Interviewer: The target is a domain-containing protein of the cyanophage baseplate Pam3 plug gp18 type, from an unclassified Pseudomonas. Its sequence is: MTTKTLSLPSSYSYFTFQSSLGSNAYTFSFRWLTRFSYYVVSLYDSSGTPVFQGRGLHPGMDLLSGLQLGLGRLYLVGEPATVANLGMTNVLTWEY

The starting binder is a nanobody, numbered sequentially rather than by an antibody scheme: EVQLVESGGGLVQAGGSLRLSCVASGIILSGNQLAWYRQPPGNERDWVATIHRDIKVYADSVKGRFTVSRDNAKNTLYLQMNSLEPEDTATYYCWDYGSRIWGQGTLVTVSS

A model of the two together, with the target as the first chain:
């Protein structure tokens, strides 16, 4: 098992960035849901096709669960995420 | 039945050390993300530290003083607390993200 971390910015209620998982590039979208007090994540492939949309970002929850993409697991380690602490006291972790 | 049981709390003077344990029964902690939380008297439960595989993350208030660890053979999560300060006074809880259960808590009181 290999573990890598992905850098996340703090202080944004909405943001996107591109990063690869394995040999393929993906677009990540993070949106803070003020009413529910957590981020949701959406992932798009290089063609802009959704891989998944609106999955909750919670420590220990695999964002790739059930998709059978062969990409391993993608989850948050650390403090439950807020706009202020994202990427600071928690780390988005890819385990492949 | 599934349980997490914390122990090792007590009264200690400032500057002292304590080691907390959280023993699981009915579930296996190996491979799970685990955390320590604490609830100071009259306050909300605050995150303290998380361990998952080789990754350990700490709240700023405890960095350099507390160390989280696990012993998979004993199905146990540990928190080593050094250089304790009165503001560390709280009930400490373990949390297993896999099973999503809390322990009963163990009280730590740090006197000045």
């Amino acid at each position: 098992m290999t573990t890598k971390t992905l850098s996340l910015p703090s202080s944004y209620s909405y943001f996107t960035f591109q990063s690869s998982l394995g040999s393929n590039a993906y677009t990540f979208s993070f949106r803070w849901l003020t009413r529910f007090s957590y981020y949701v994540v959406s992932l798009y492939d290089s063609s802009g096709t959704p891989v998944f949309q609106g999955r909750g970002l919670h420590p220990g929850m695999d964002l790739l669960s059930g998709l059978q993409l062969g990409l391993g697991r993608l989850y948050l380690v650390g403090e439950p995420a807020t706009v202020a602490n994202l990427g600071m006291t928690n780390v988005l972790t890819w385990e492949y | 039945e599934v349980q997490l049981v914390e122990s090792g709390g007590g009264l200690v003077q400032a500057g002292g050390s304590l080691r907390l344990s959280c023993v699981a029964s009915g579930i296996i902690l190996s491979g799970n993300q685990l955390a320590w939380y604490r609830q100071p008297p009259g306050n909300e439960r605050d995150w303290v530290a998380t361990i998952h595989r080789d990754i350990k993350v700490y709240a700023d208030s405890v960095k350099g003083r507390f160390t989280v660890s696990r012993d998979n053979a004993k199905n146990t999560l540990y928190l080593q607390m050094n250089s304790l300060e009165p503001e560390d006074t709280a009930t400490y809880y373990c949390w297993d993200y896999g099973s999503r259960i809390w322990g009963q808590g163990t009280l730590v009181t740090v006197s000045s």

Where do they meet?

Designer: The site spans the target's strand residues R73, Y75, L76, V77, N90, V91 and T93, and loop residues P59, G60, G78, E79, P80 and T89. The nanobody uses Q33 in CDR1, W47 in the framework, several CDR2 residues and Y97 in CDR3. All structures and binding effects here are computed predictions, not measurements.

Interviewer: Take the nanobody mutation T50→V. In CDR2, T50 rests against the target's G78.

Designer: It is predicted to be deleterious, with no reliable binding pose. Valine has nearly threonine's shape but lacks the hydroxyl, so polarity may matter here. The starting design remains the current lead.

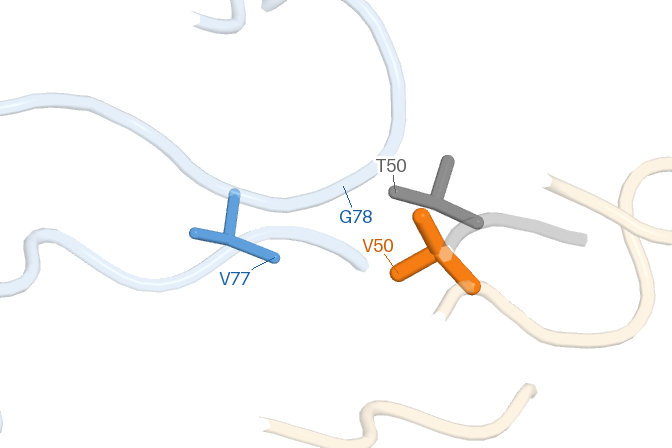
T50→V is shown near the target's V77 and G78, with the old side chain gray, the new one orange and target residues blue. Throughout, dashed lines are the polar contacts of just the one model drawn; some don't hold up in repeat predictions, and the text doesn't count them.

Interviewer: What about I55→L, where the CDR2 isoleucine contacts the target's V77 and T93?

Designer: That is predicted to be neutral, so it isn't kept. Leucine still meets V77 but loses T93, suggesting that the T93 contact contributes little.

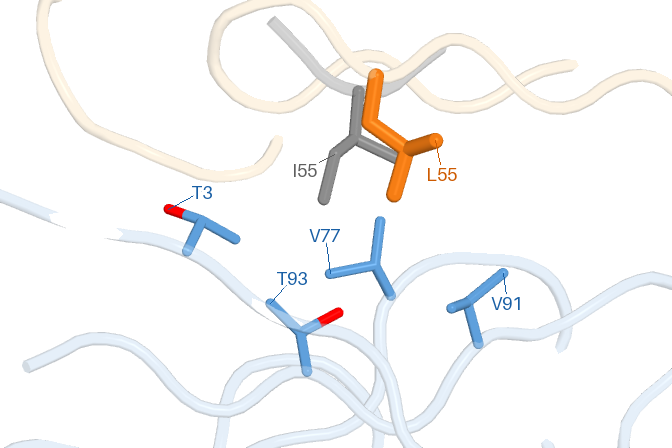
I55→L appears with the target's T3, V77, V91 and T93.

Interviewer: And Y58→F + Y97→D? Y58 in CDR2 only grazes the target's T89, while Y97 lies against its P59.

Designer: The pair is predicted to be neutral, leaving the lead unchanged. F58 still grazes T89, and D97 just brushes P59 and G60. Neither the hydroxyl at 58 nor the ring at 97 seems essential.

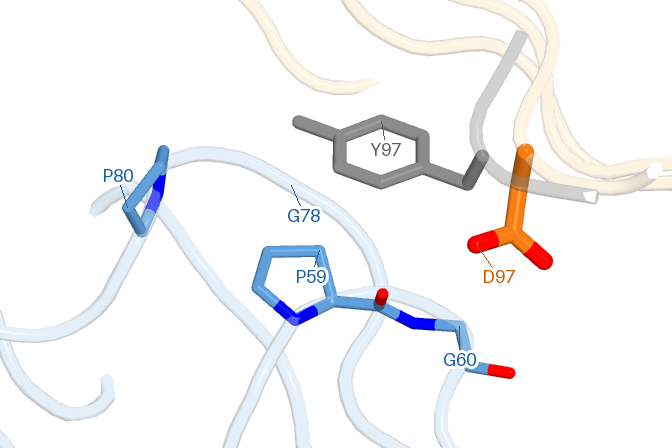
Y97→D is drawn with the target's P59, G60, G78 and P80.

Interviewer: How does T50→P + Y58→D fare, changing the residues beside the target's G78 and T89?

Designer: This variant is predicted to be deleterious and has no dependable pose. Proline removes the hydroxyl and constrains the backbone, while aspartate replaces a ring with a charge. Either could be responsible.

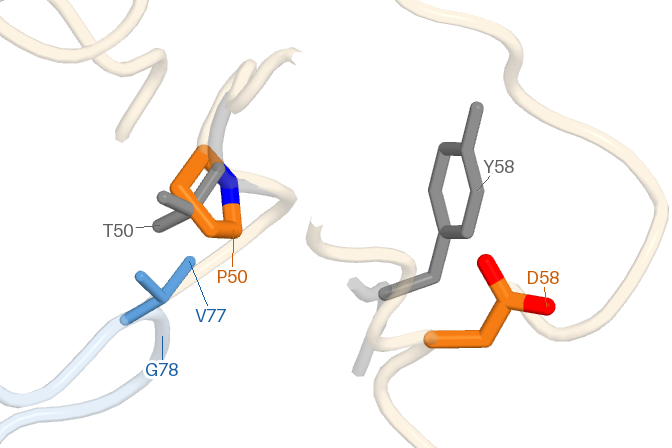
T50→P + Y58→D is overlaid on the current lead's pose, near the target's V77 and G78.

Interviewer: Consider Q33→L. The glutamine hydrogen-bonds to the backbone of the target's L76 and G78 and leans on V77.

Designer: Leucine is predicted to be deleterious, and the binding pose becomes uncertain. Glutamine's amide can both donate and accept hydrogen bonds, which suits exposed backbone. Leucine's side chain does neither, and that probably explains the loss.

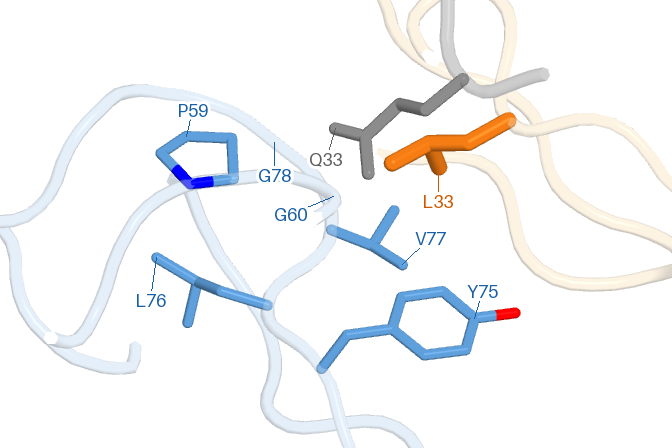
Q33→L is shown among the target's P59, G60 and Y75 through G78.

Interviewer: What happens with T50→I, at the contact with the target's G78?

Designer: It too is predicted to be deleterious, with no convincing pose. Like valine, isoleucine lacks the hydroxyl, and its extra bulk may crowd the close approach to the glycine.

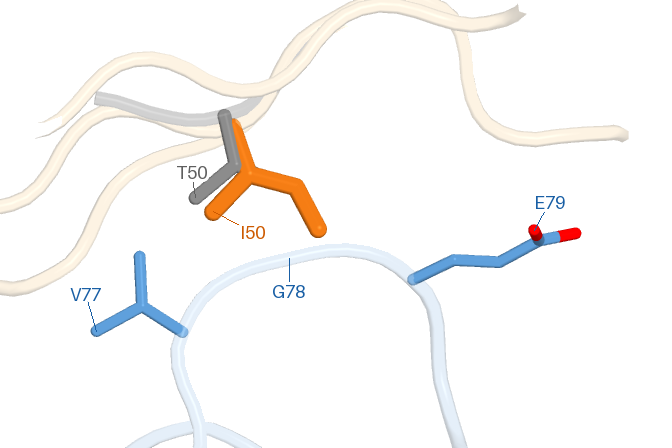
T50→I is overlaid on the current lead's pose, beside the target's V77, G78 and E79.

Interviewer: Now R53→Y + I55→V. R53 in CDR2 forms a salt bridge with the target's E95 and sits near its positively charged R73. I55 touches V77 and T93.

Designer: Together they are predicted to be neutral and aren't carried forward. Y53 lies against E95, V55 keeps V77, and the nanobody's V57 now reaches V77 too. Losing the salt bridge may be offset by relief from the repulsion with R73.

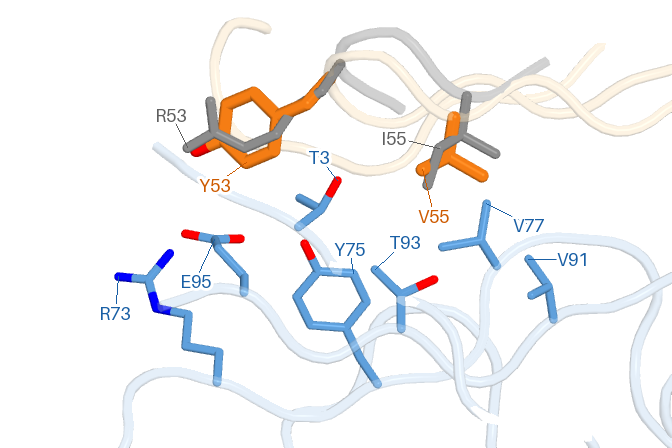
R53→Y + I55→V appears with target residues including R73, V77, T93 and E95.

Interviewer: And H52→L? This CDR2 histidine hydrogen-bonds to the target's Y75 and nestles against Y75 and V77.

Designer: The mutation is predicted to be deleterious, leaving no trustworthy pose. Leucine offers neither a flat ring nor a hydrogen-bonding group, and this variant can't tell us which matters more.

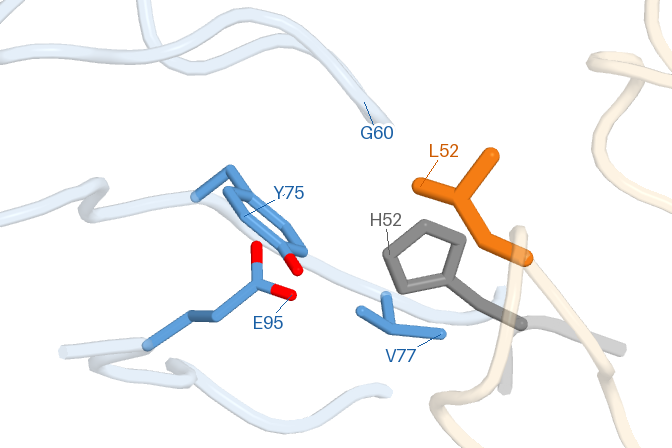
H52→L is drawn with the target's G60, Y75, V77 and E95.

Interviewer: What of R53→F + I55→N, replacing the residue paired with the target's E95 and the one on V77 and T93?

Designer: That combination is predicted to be deleterious, and no pose is well supported. Since the similar tyrosine is tolerated at 53, I suspect the polar asparagine suits hydrophobic V77 poorly, but the two mutations aren't separated.

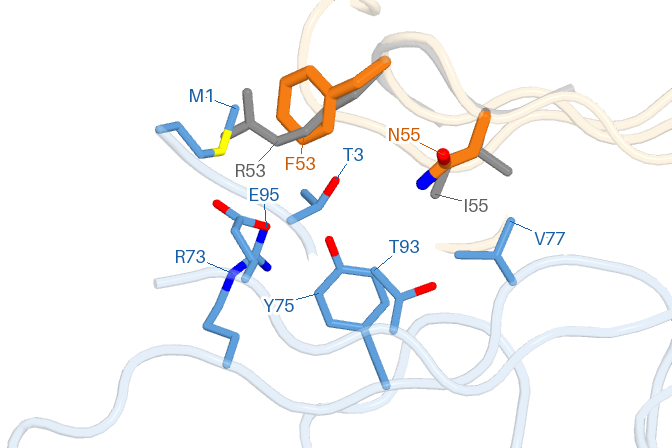
R53→F + I55→N is shown with target residues including R73, V77, T93 and E95.

Interviewer: Take T50→L + V57→A. T50 meets the target's G78, and V57 in CDR2 meets its T89.

Designer: This is predicted to be deleterious, again without a clear pose. Leucine fits the pattern of hydrophobic replacements faring poorly at 50, though alanine may also give up useful contact at 57.

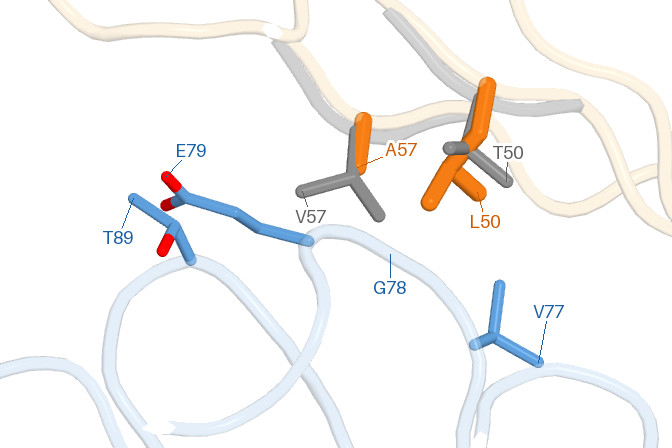
T50→L + V57→A is overlaid on the current lead's pose, near the target's V77, G78, E79 and T89.

Interviewer: How about R53→H + I55→P, at the contacts with the target's E95 and with V77 and T93?

Designer: The pair is predicted to be deleterious and yields no reliable pose. Proline could distort CDR2 and shift it off V77, although histidine's part is unresolved.

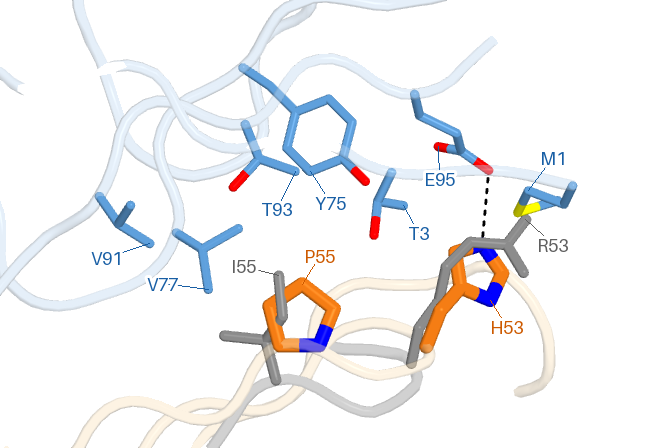
R53→H + I55→P appears with target residues including Y75, V77, T93 and E95.

Interviewer: And Q33→W, where glutamine bonds to the target's backbone at L76 and G78?

Designer: Tryptophan is predicted to be deleterious, with the pose left in doubt. Its large ring can donate a hydrogen bond but probably can't reproduce the amide's pairing with the backbone.

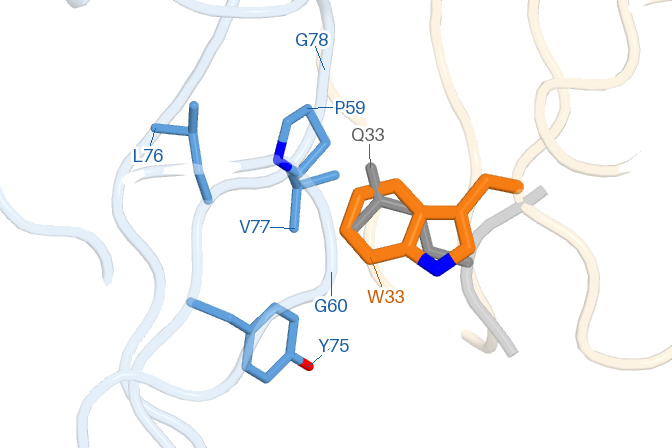
Q33→W is drawn among the target's P59, G60 and Y75 through G78.

Interviewer: Suppose it is Q33→W + Y97→M, also replacing the tyrosine on the target's P59.

Designer: The variant is still predicted to be deleterious, with no settled pose. Q33→W does that by itself, so we learn only that methionine doesn't rescue it.

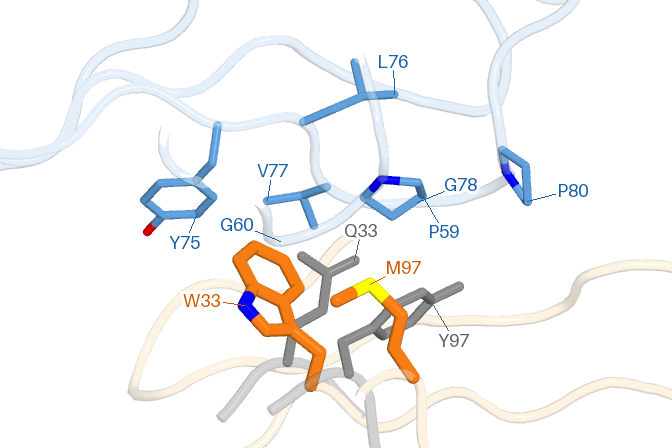
Q33→W + Y97→M is shown with target residues including P59, L76, G78 and P80.

Interviewer: What does V57→I do, given that valine touches the target's T89?

Designer: It is predicted to be neutral, so the starting design stays the lead. I57 contacts V77 and V91 instead. The nanobody gains hydrogen bonds from Y37 to E79 and from Y97 to the G78 backbone, but loses W47's contact with G78 and H52's hydrogen bond to Y75. These changes may roughly cancel, and H52's bond looks dispensable.

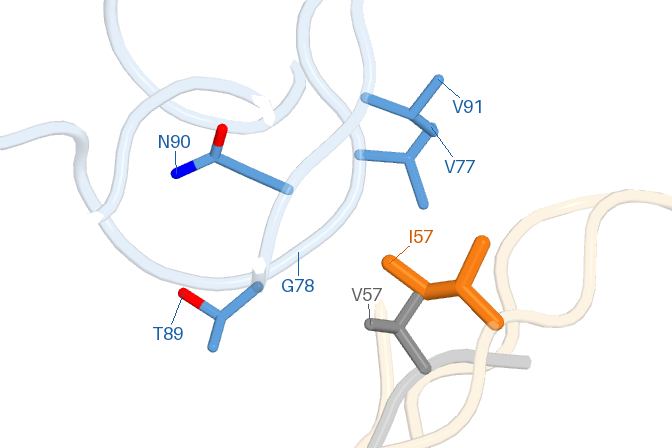
V57→I appears with the target's V77, G78, T89, N90 and V91.

Interviewer: Consider T50→S + R53→V. T50 rests on the target's G78, and R53 pairs with E95 close to R73.

Designer: This variant is predicted to be strongly beneficial and becomes the current lead. S50 keeps the G78 contact, V53 touches the target's M1, and the nanobody's V57 gains V77. Serine retains the hydroxyl with less bulk, perhaps letting the surfaces sit closer. Valine removes the repulsion with R73, but so does tyrosine in an earlier neutral variant, so that alone is an unlikely explanation. Neither mutation can take sole credit.

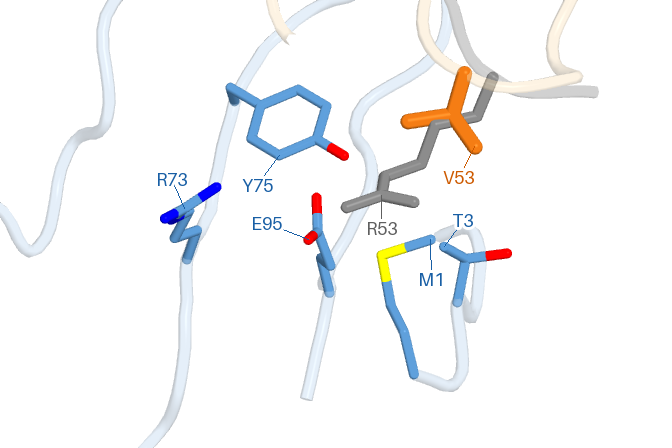
R53→V is drawn with the target's M1, T3, R73, Y75 and E95.

Interviewer: From that lead, what about Q33→F + S50→T? Q33 touches the target's P59 and V77 and bonds to the L76 and G78 backbone. S50 sits on G78.

Designer: The pair is predicted to be strongly deleterious, with no credible pose. Phenylalanine can't make the amide's hydrogen bonds, matching the other results at 33. Restoring threonine may add to the cost.

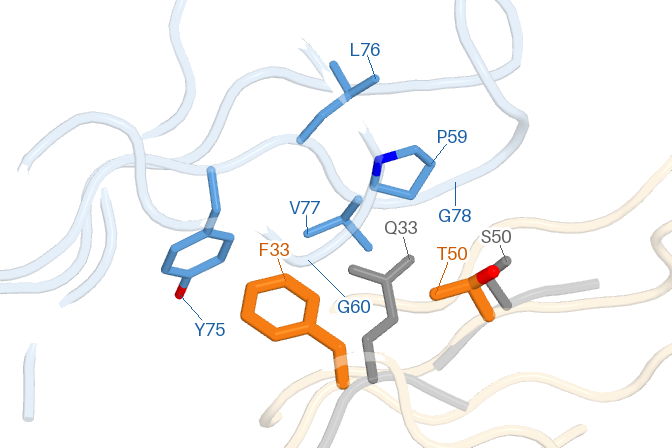
Q33→F + S50→T is shown among the target's P59, G60 and Y75 through G78.

Interviewer: And Q33→L alone in the current lead, replacing the same backbone-bonded glutamine?

Designer: Here it is predicted to be strongly deleterious. L33 still touches the target's P59 and V77, but the backbone hydrogen bonds disappear, as does S50's contact with G78. Hydrophobic contact apparently can't substitute for those bonds.

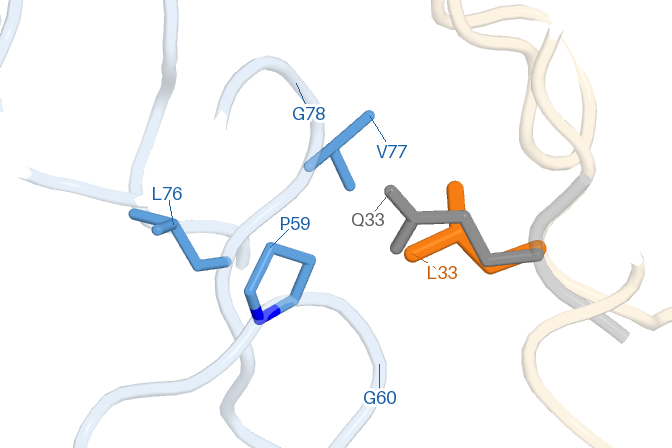
Q33→L appears with the target's P59, G60, L76, V77 and G78.

Interviewer: What about V53→G, where valine touches the target's M1?

Designer: Glycine is predicted to be beneficial, and this variant becomes the lead. G53 makes no persistent contact with the target, so contacts don't explain the gain. Its backbone freedom might help CDR2 settle.

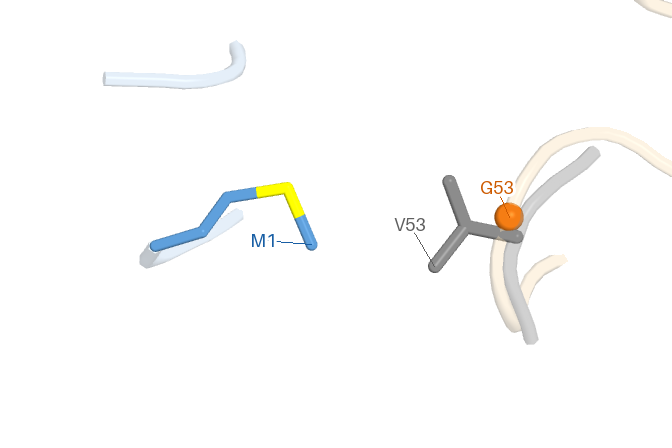
V53→G is drawn with the target's M1.

Interviewer: Which design is best overall?

Designer: The one carrying T50→S + R53→G relative to the start. It is predicted to bind far better, with a confidently modelled interface. Its sequence is: EVQLVESGGGLVQAGGSLRLSCVASGIILSGNQLAWYRQPPGNERDWVASIHGDIKVYADSVKGRFTVSRDNAKNTLYLQMNSLEPEDTATYYCWDYGSRIWGQGTLVTVSS

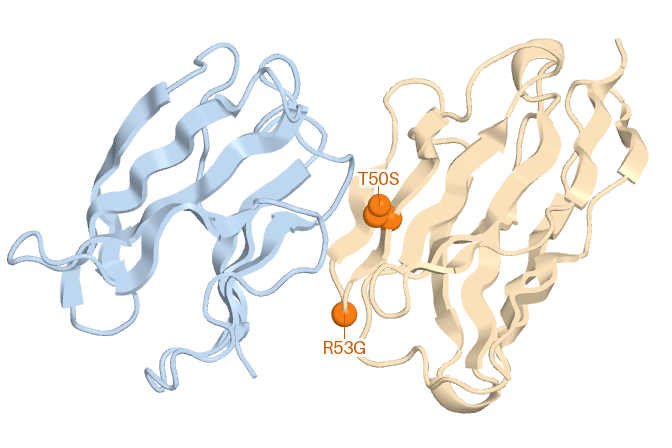
The final complex shows the target in pale blue and the nanobody in pale orange, with side chains that differ from the start as orange spheres.

Interviewer: So what does this target want from a binder?

Designer: The predictions favor a close fit around the target's L76, V77 and G78. The clearest requirement is the nanobody's Q33, whose amide bonds to the backbone there. Beside G78, position 50 favors a small side chain with a hydroxyl, serine in the best design. H52 lays its ring against Y75 and V77 without a hydrogen bond in the final model, so its shape may be what counts. W47 covers G78, E79 and T89, though no variant tests it.

Medium-sized hydrophobic residues suit 55 and 57, against V77. Position 53 does best as glycine and needs no salt bridge to E95, while Y97, on P59, appears replaceable.

The predictions argue against hydrophobic or aromatic replacements at 33, valine or isoleucine at 50, and leucine at 52. Proline or leucine at 50, and proline or asparagine at 55, are also suspect, though each appears only alongside another mutation.